# Fitting a nanobody to a proteic killer suppression protein

In the middle of this binding site, on the face of a helix, sits a glycine. With no side chain, it leaves a low spot among its bulkier neighbours. The helix belongs to our target, a proteic killer suppression protein from Sphingomonadaceae, and the binder is a nanobody of 118 residues.

Target sequence: MDVGVSDKRIKLLLRTKPGDPVKGLQPEVGYSIRIRFGVLRAADSLKDVADAHPEYRVHRWQGSKVRWSIDVTGNTRLLFNYDLKAKEVTDMIYDDPH

Starting nanobody: EVQLVESGGGLVQAGGSLRLSCAASGSTGISYGQRWYRQAPGKQRELVASITYTGRTKYVDSVKGRFTISRDNAENTLYLQMNSLKPEDTAVYYCWDFIGGVYPGEYWGQGTQVTVSS

Here is the predicted structure of the unmutated complex.
């Protein structure tokens, strides 16, 4: 499905060669984001991702109708909007509350 | 480094068949999904068929019932069986794959030409 990214760090990550450093992201975090992005891109729906990857803990963000969360590391996540009809992800960001 | 190489294209008469292959070479991880795209002269690249990690397939309406996407996980090879070919199927066909492992990312093949003569 289409996945739109608004986070500059993720945009940089996606145009950077895997294995090369990305400003603002630790290597382990960068690797995890690449995999989650690709899984979303390859999937037909967010439900398919949730079913195939229970470890991602796909859930609505703070009761939102449109905002969703996928775990990256312990207390960090990807946040994005999901359109149930269009099967489309937009406004993806990496959220590290530290 | 992963490379995708398409093969099996060529010239075929309308009503004929071709089988396209896309082989992944190099150190590869798990494929999370694979696709065939095509691009006719002067047109935008369009999705033709897709197969998900779980084996679910999808097709553009113009090829349903004529084309079959499949893969051989042991050989890391993606296939497109194309039957009942029409002149409007003439295009460069590209494979696409999202592969994990050491170098996770989206990979494109260089394309293979399919030409269907009437």
């Amino acid at each position: 499905m289409d996945v739109g990214v608004s986070d500059k760090r993720i945009k940089l990550l996606l145009r950077t060669k895997p294995g090369d450093p990305v400003k603002g992201l630790q290597p382990e975090v960068g690797y995890s984001i690449r995999i989650r992005f690709g899984v979303l891109r390859a999937a037909d729906s967010l439900k398919d991702v949730a079913d195939a990857h229970p470890e991602y803990r796909v859930h609505r963000w703070q009761g939102s109708k449109v905002r969703w969360s996928i775990d990256v590391t312990g207390n960090t996540r990807l946040l994005f909007n999901y359109d149930l009809k269009a099967k489309e992800v937009t406004d993806m960001i990496y959220d590290d509350p530290h | 480094e992963v490379q995708l190489v398409e093969s099996g294209g060529g010239l075929v008469q309308a009503g004929g068949s071709l089988r396209l292959s896309c082989a992944a070479s190099g150190s590869t991880g798990i494929s999370y999904g694979q696709r065939w795209y095509r691009q006719a002269p002067g047109k935008q690249r369009e999705l033709v068929a897709s197969i998900t990690y779980t084996g679910r397939t999808k097709y553009v309406d113009s090829v349903k019932g004529r084309f079959t996407i499949s893969r051989d996980n042991a050989e890391n090879t993606l296939y497109l069986q194309m039957n009942s070919l029409k002149p409007e199927d003439t295009a460069v066909y590209y494979c696409w794959d999202f592969i994990g492992g050491v170098y996770p990312g989206e990979y494109w093949g260089q394309g293979t030409q399919v030409t269907v003569s009437s």

Every structure and every verdict on binding here comes from computation, with nothing measured. Each step tries one or two mutations on the working design, meaning the best so far, and only improvements are carried forward. Residues are numbered sequentially along each chain rather than by an antibody scheme.

## The CDR3 edge and the CDR2 flank

The nanobody's T28, in CDR1, has no lasting contact with the target, while its Y103, in CDR3, rests against target P18. Does the variant with T28S and Y103N retain less affinity than the starting design? No, it is predicted to retain about the same, and neither mutation is kept. S28 stays out of contact and N103 only grazes P18, which suggests that the ring's packing there contributes little.

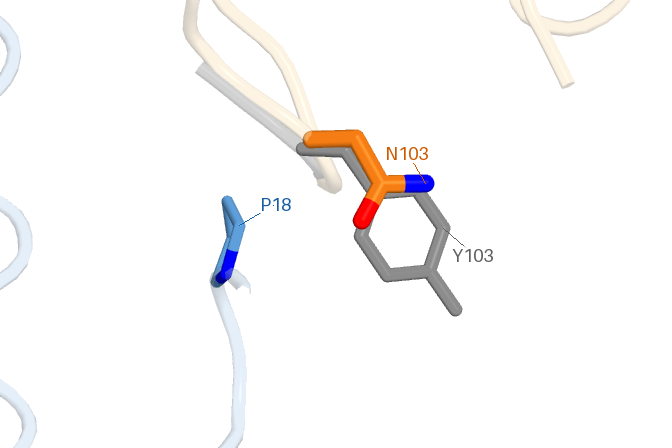
Y103N beside target P18, with the old side chain in gray, the new one in orange and the target in blue. These views use one predicted model apiece and draw its polar contacts as dashes; the discussion ignores those that don't recur across predictions.

In CDR2, K58 lies against the target's loop residue D44. What would K58N do to target engagement? Probably nothing much, according to the prediction, so K58 stays. The asparagine makes a hydrogen bond to D44, apparently an even trade for the lysine's contact.

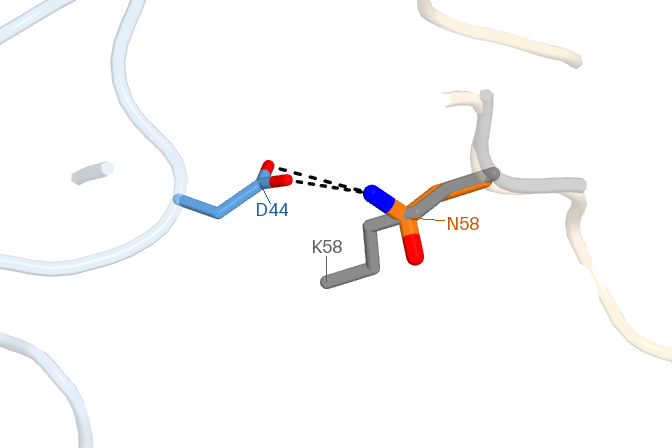
K58N next to target D44.

## The helix face and its charged neighbours

Y32 in CDR1 covers the target's hydrophobic I35 and V39, and Y103 still leans on target P18. Is Y32I with Y103F a neutral change as far as binding goes? No, it is predicted to be detrimental, and the pair is dropped. The variant cannot be placed reliably on the target. Since position 103 has already tolerated asparagine, the likelier cause is the loss of the broad ring at 32.

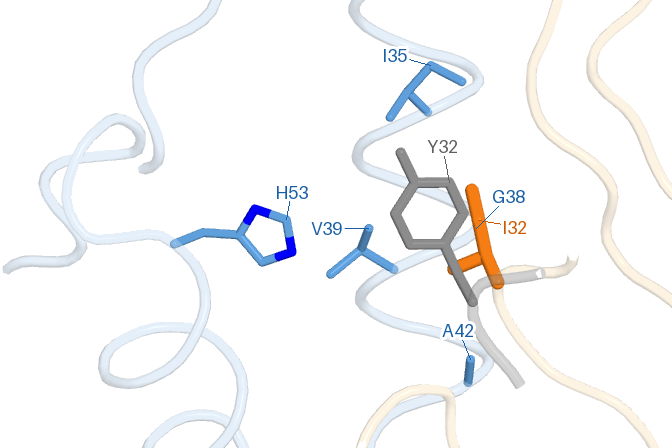
Y32I among target I35, G38, V39, A42 and H53.

R56 in CDR2 forms a salt bridge with target D48. Does the R56Y variant retain less affinity than the working design? Yes, it is predicted to retain far less, so the arginine stays. No dependable binding geometry emerges. Tyrosine can donate a hydrogen bond but has no positive charge, so the charge pairing with D48 is probably an anchor.

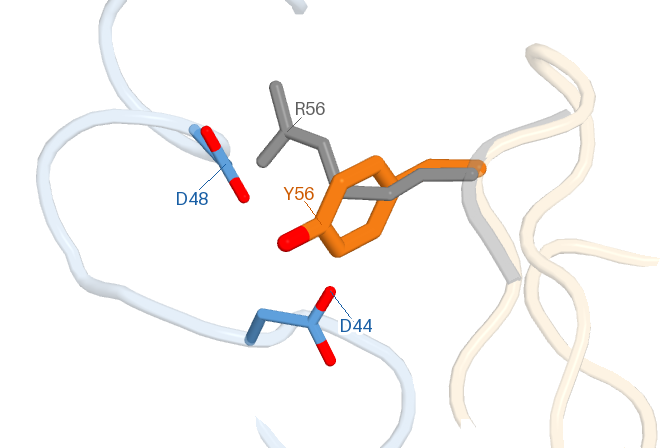
R56Y laid onto the earlier design's pose, near target D44 and D48.

Two CDR3 rings lie on the helix face: W96 against target A42, and F98 over target I35 and the central glycine, G38. What should we expect from W96K together with F98Y? Probably much weaker engagement, and both are discarded. The computed complex is too uncertain to show new contacts. Each mutation brings a polar group to a nonpolar surface, where shedding water may be costly, but their effects cannot be separated.

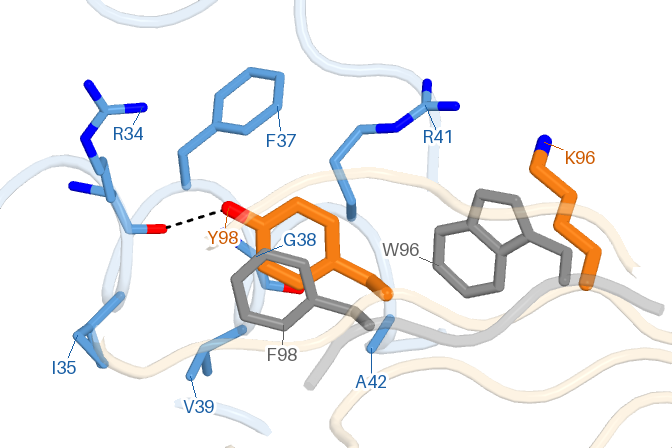
W96K and F98Y against the target stretch that includes I35, G38 and A42.

T52 in CDR2 only brushes target A42 and D44, while E106 in CDR3 makes a salt bridge with target R41. Is T52L with E106F neutral for binding? No, it is predicted to be beneficial, and both mutations enter the working design.

L52 now sits against target D48, and F106 spreads across target F37, G38 and R41. The nanobody's R35 also gains packing and a backbone hydrogen bond with target A42. An exposed salt bridge competes with water, so broader packing may more than repay its loss, although this step cannot divide the credit between the mutations.

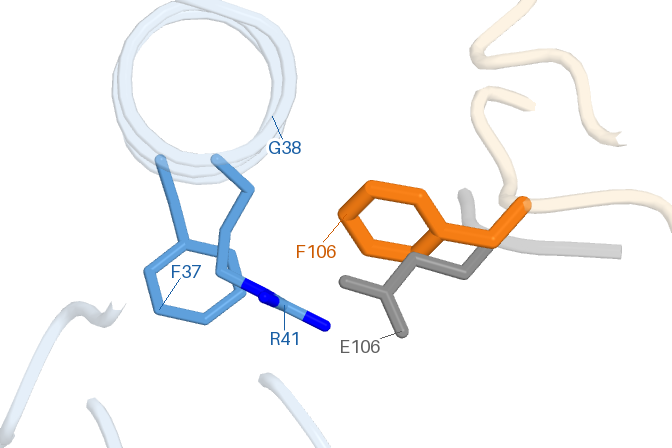
E106F beside target F37, G38 and R41.

## Around the central glycine

Y32 now touches target H53 as well as I35 and V39, and F98 still covers target I35 and G38. Does the variant with Y32I and F98W hold less affinity than the working design? Yes, its predicted affinity is far lower, and it is set aside. No trustworthy pose is found. Y32I has now appeared in two losing pairs, which makes it a suspect, though tryptophan may also be too bulky for the space F98 fills.

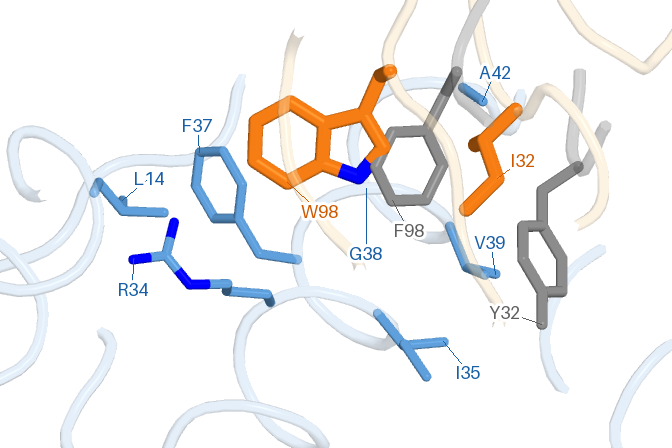
Y32I and F98W with nearby target residues, including I35, G38 and V39.

V102 in CDR3 makes only glancing contact with target Y31. How would V102E affect engagement? The prediction shows essentially no change, so valine stays. The glutamate just skims target P18, while F98 picks up target V39 and the nanobody's R35 loses its packing on target A42. Position 102 seems exposed enough to accept a charge without profiting from it.

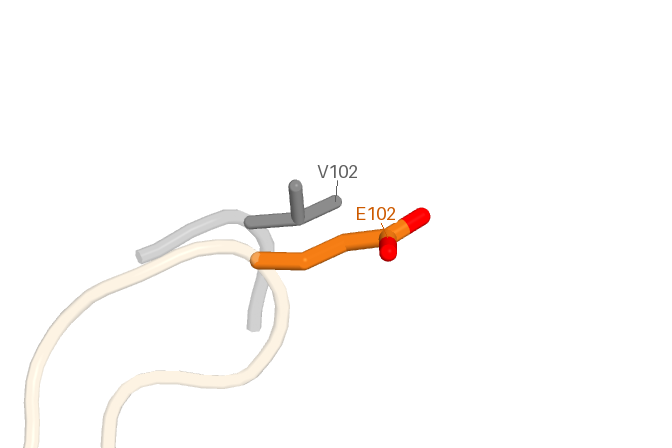
V102E, with no target residue close enough to be drawn.

R56 both lies against target D48 and pairs with its charge, while F98 sits on target I35 and G38. Is combining R56Y with F98L a neutral change? No, it is predicted to be highly detrimental, and neither is kept.

The nanobody shifts on the target. Y56 hydrogen bonds to D48 and contacts target D51 and A52, while L98 moves over to target R41 and A42. Y32 exchanges target V39 and H53 for G38, and R35 swaps its hydrogen bond to the target's R41 backbone for a salt bridge with D44. The new contacts apparently do not repay the lost ones. R56Y was already very costly alone, so the share due to F98L is unknown.

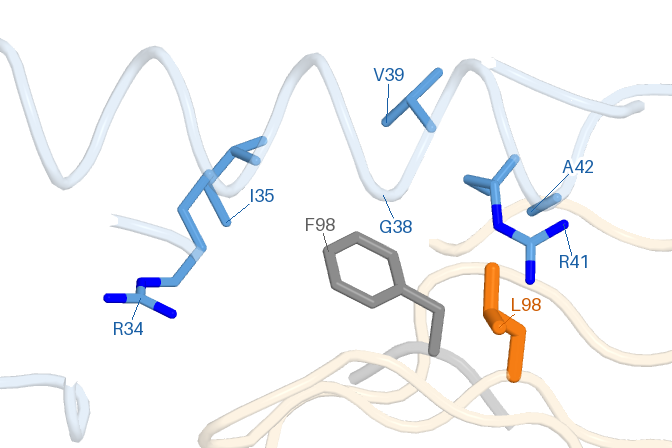
F98L with target R34, I35, G38, V39, R41 and A42.

## Where CDR1 and CDR2 meet the target

The nanobody has a glycine of its own in CDR1, G33, which lightly touches target A42. What is the likely consequence of G33S? Much weaker predicted engagement, so the glycine remains. The variant has no reliable placement to inspect. There may be no room here even for serine, or the backbone may need a shape that glycine adopts more easily.

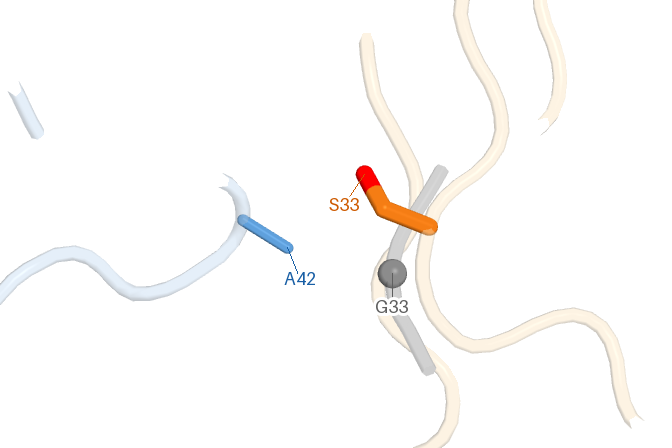
G33S next to target A42.

Y53 in CDR2 rests on target A52 and H53 and hydrogen bonds to the A52 backbone. Does Y53A leave the nanobody with less affinity? No, the computed affinity is about the same, and the working design keeps its tyrosine. Alanine makes no persistent contact, and the contacts alone do not explain why losing so much costs so little.

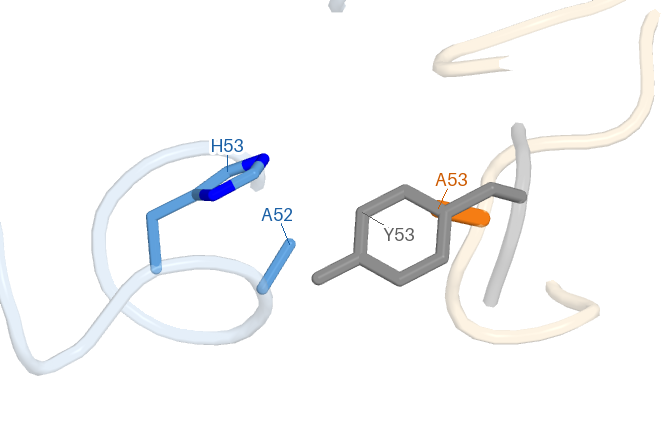
Y53A beside target A52 and H53.

L52 leans on target D48, and F98 on target I35 and G38. Is L52I with F98Q neutral as far as binding goes? No, it is predicted to be severely detrimental, and both are dropped. The bound arrangement becomes uncertain. Putting a polar amide in place of a ring on a hydrophobic patch looks like the larger disturbance, but isoleucine's branching near the backbone could matter too.

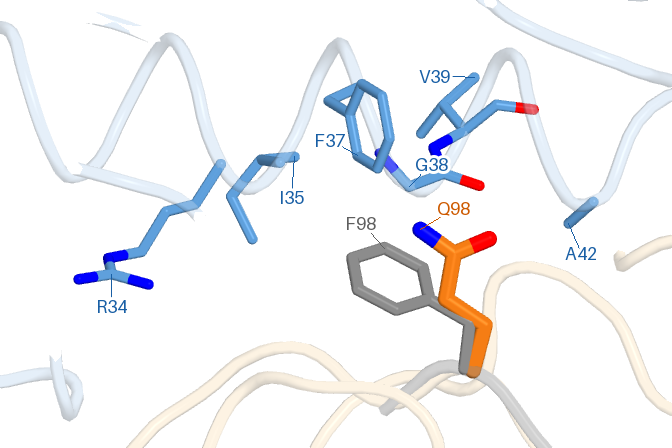
F98Q laid onto the earlier design's pose, near target residues including I35, G38 and V39.

Back in CDR1, Y32 covers target I35, V39 and H53, and G33 just reaches target A42. What would Y32K with G33F do to engagement? Probably weaken it greatly, so the working design stands. The prediction settles on no credible pose. Lysine brings a charge to a largely nonpolar patch, and phenylalanine goes where even serine was poorly tolerated, so either could be enough.

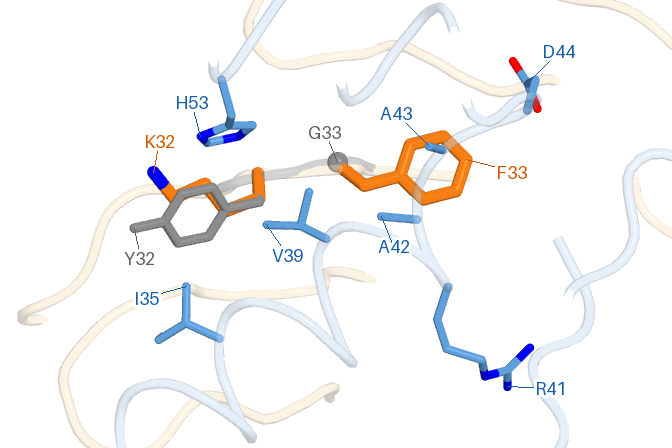
Y32K and G33F laid onto the earlier design's pose, near target residues including I35, V39, A42 and H53.

## The two flanks of the interface

In CDR3, P104 sits against target P18, Y31 and I35, and F106 against target F37, G38 and R41. Does the variant with P104V and F106E retain less affinity than the working design? No, it is predicted to retain about the same, and it is not adopted. V104 contacts target P18, Y31 and R34, E106 restores the salt bridge with R41, and Y32 loses touch with target H53. Both mutations could be neutral, or their effects could cancel.

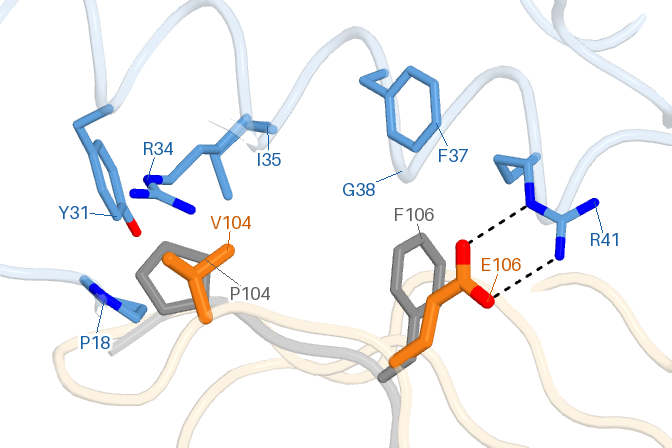
P104V and F106E with target residues including P18, Y31, R34, F37 and R41.

P104 is therefore still in place on target P18, Y31 and I35. Is P104V by itself a neutral change? No, it is predicted to be beneficial, and it joins the working design. Valine keeps P18 and Y31 and trades I35 for target R34, perhaps because it remains compact and nonpolar while freeing the backbone from proline's ring. This variant differs from the previous one only at 106, so in this setting the predictions prefer phenylalanine there to glutamate and its salt bridge.

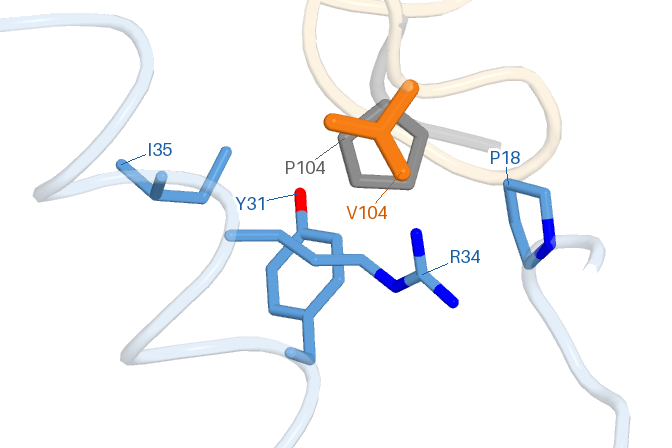
P104V among target P18, Y31, R34 and I35.

Over in CDR2, Y53 now rests on target H53, and K58 on target D44. What follows for engagement if Y53N and K58N are made together? Probably stronger engagement, and both are carried forward.

N53 only grazes target A52 and H53, and N58 stays against D44. The new bonds come from the nanobody's R35, which gains a hydrogen bond to the target's A43 backbone and a salt bridge with D44. Removing the lysine may leave D44 freer to pair with R35. However, K58N alone made no clear difference in the starting design, so neither mutation can claim the gain.

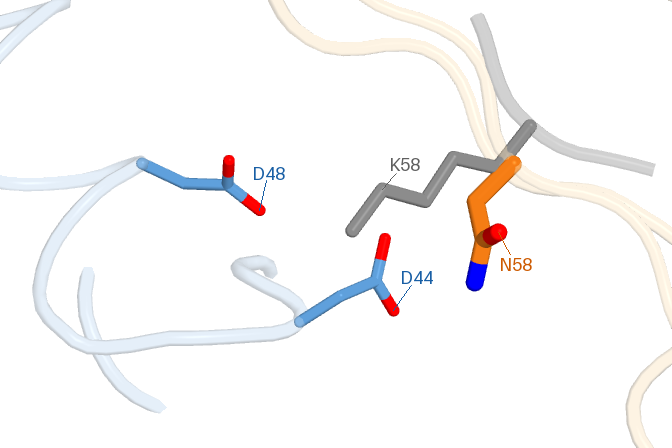
K58N near target D44 and D48.

V104 nestles against target P18, Y31 and R34. Does the V104G variant retain less affinity than the working design? Yes, far less is predicted, so valine stays. The variant cannot be positioned with any certainty. Proline and valine both supply nonpolar bulk and restrain the backbone, so glycine probably leaves a gap and loosens CDR3 as well.

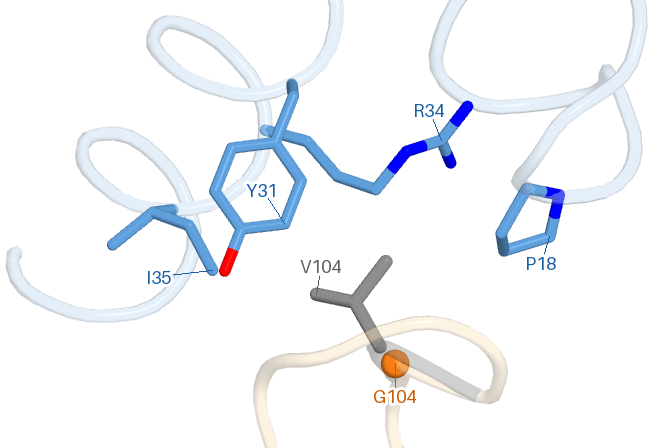
V104G with target P18, Y31, R34 and I35.

## The whole interface

The best design overall carries T52L, Y53N, K58N, P104V and E106F. It is predicted to bind far better than the starting nanobody, and its interface is modelled with confidence.

Final sequence: EVQLVESGGGLVQAGGSLRLSCAASGSTGISYGQRWYRQAPGKQRELVASILNTGRTNYVDSVKGRFTISRDNAENTLYLQMNSLKPEDTAVYYCWDFIGGVYVGFYWGQGTQVTVSS

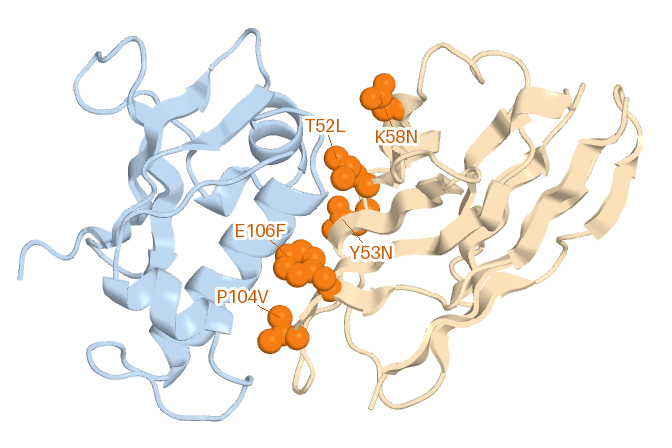
The final complex, with the target in pale blue, the nanobody in pale orange and the side chains that differ from the start as orange spheres.

At the centre, the predictions favor aromatic cover for the target's helix face: Y32 on I35 and V39, F98 on I35 and G38, and W96 on A42. Every variant that replaces one of these rings fares worse, although each also carries a second mutation. Alongside them, CDR3 does best with phenylalanine at 106, across target F37, G38 and R41, and a compact hydrophobic valine at 104, against target P18, Y31 and R34.

On the acidic flank, the predictions favor arginine at 56 to pair with target D48. The nanobody's R35, never mutated here, pairs with target D44 and hydrogen bonds to the target backbone from R41 to A43. Leucine at 52 and asparagines at 53 and 58 suit this side, though their gains come only in paired mutations. Nanobody positions 28, 53, 102 and 103 appear comparatively forgiving.

The clearest things to avoid, each costly on its own in the predictions, are trading the charge at 56 for a tyrosine, adding even a small side chain at 33, and stripping the side chain from 104.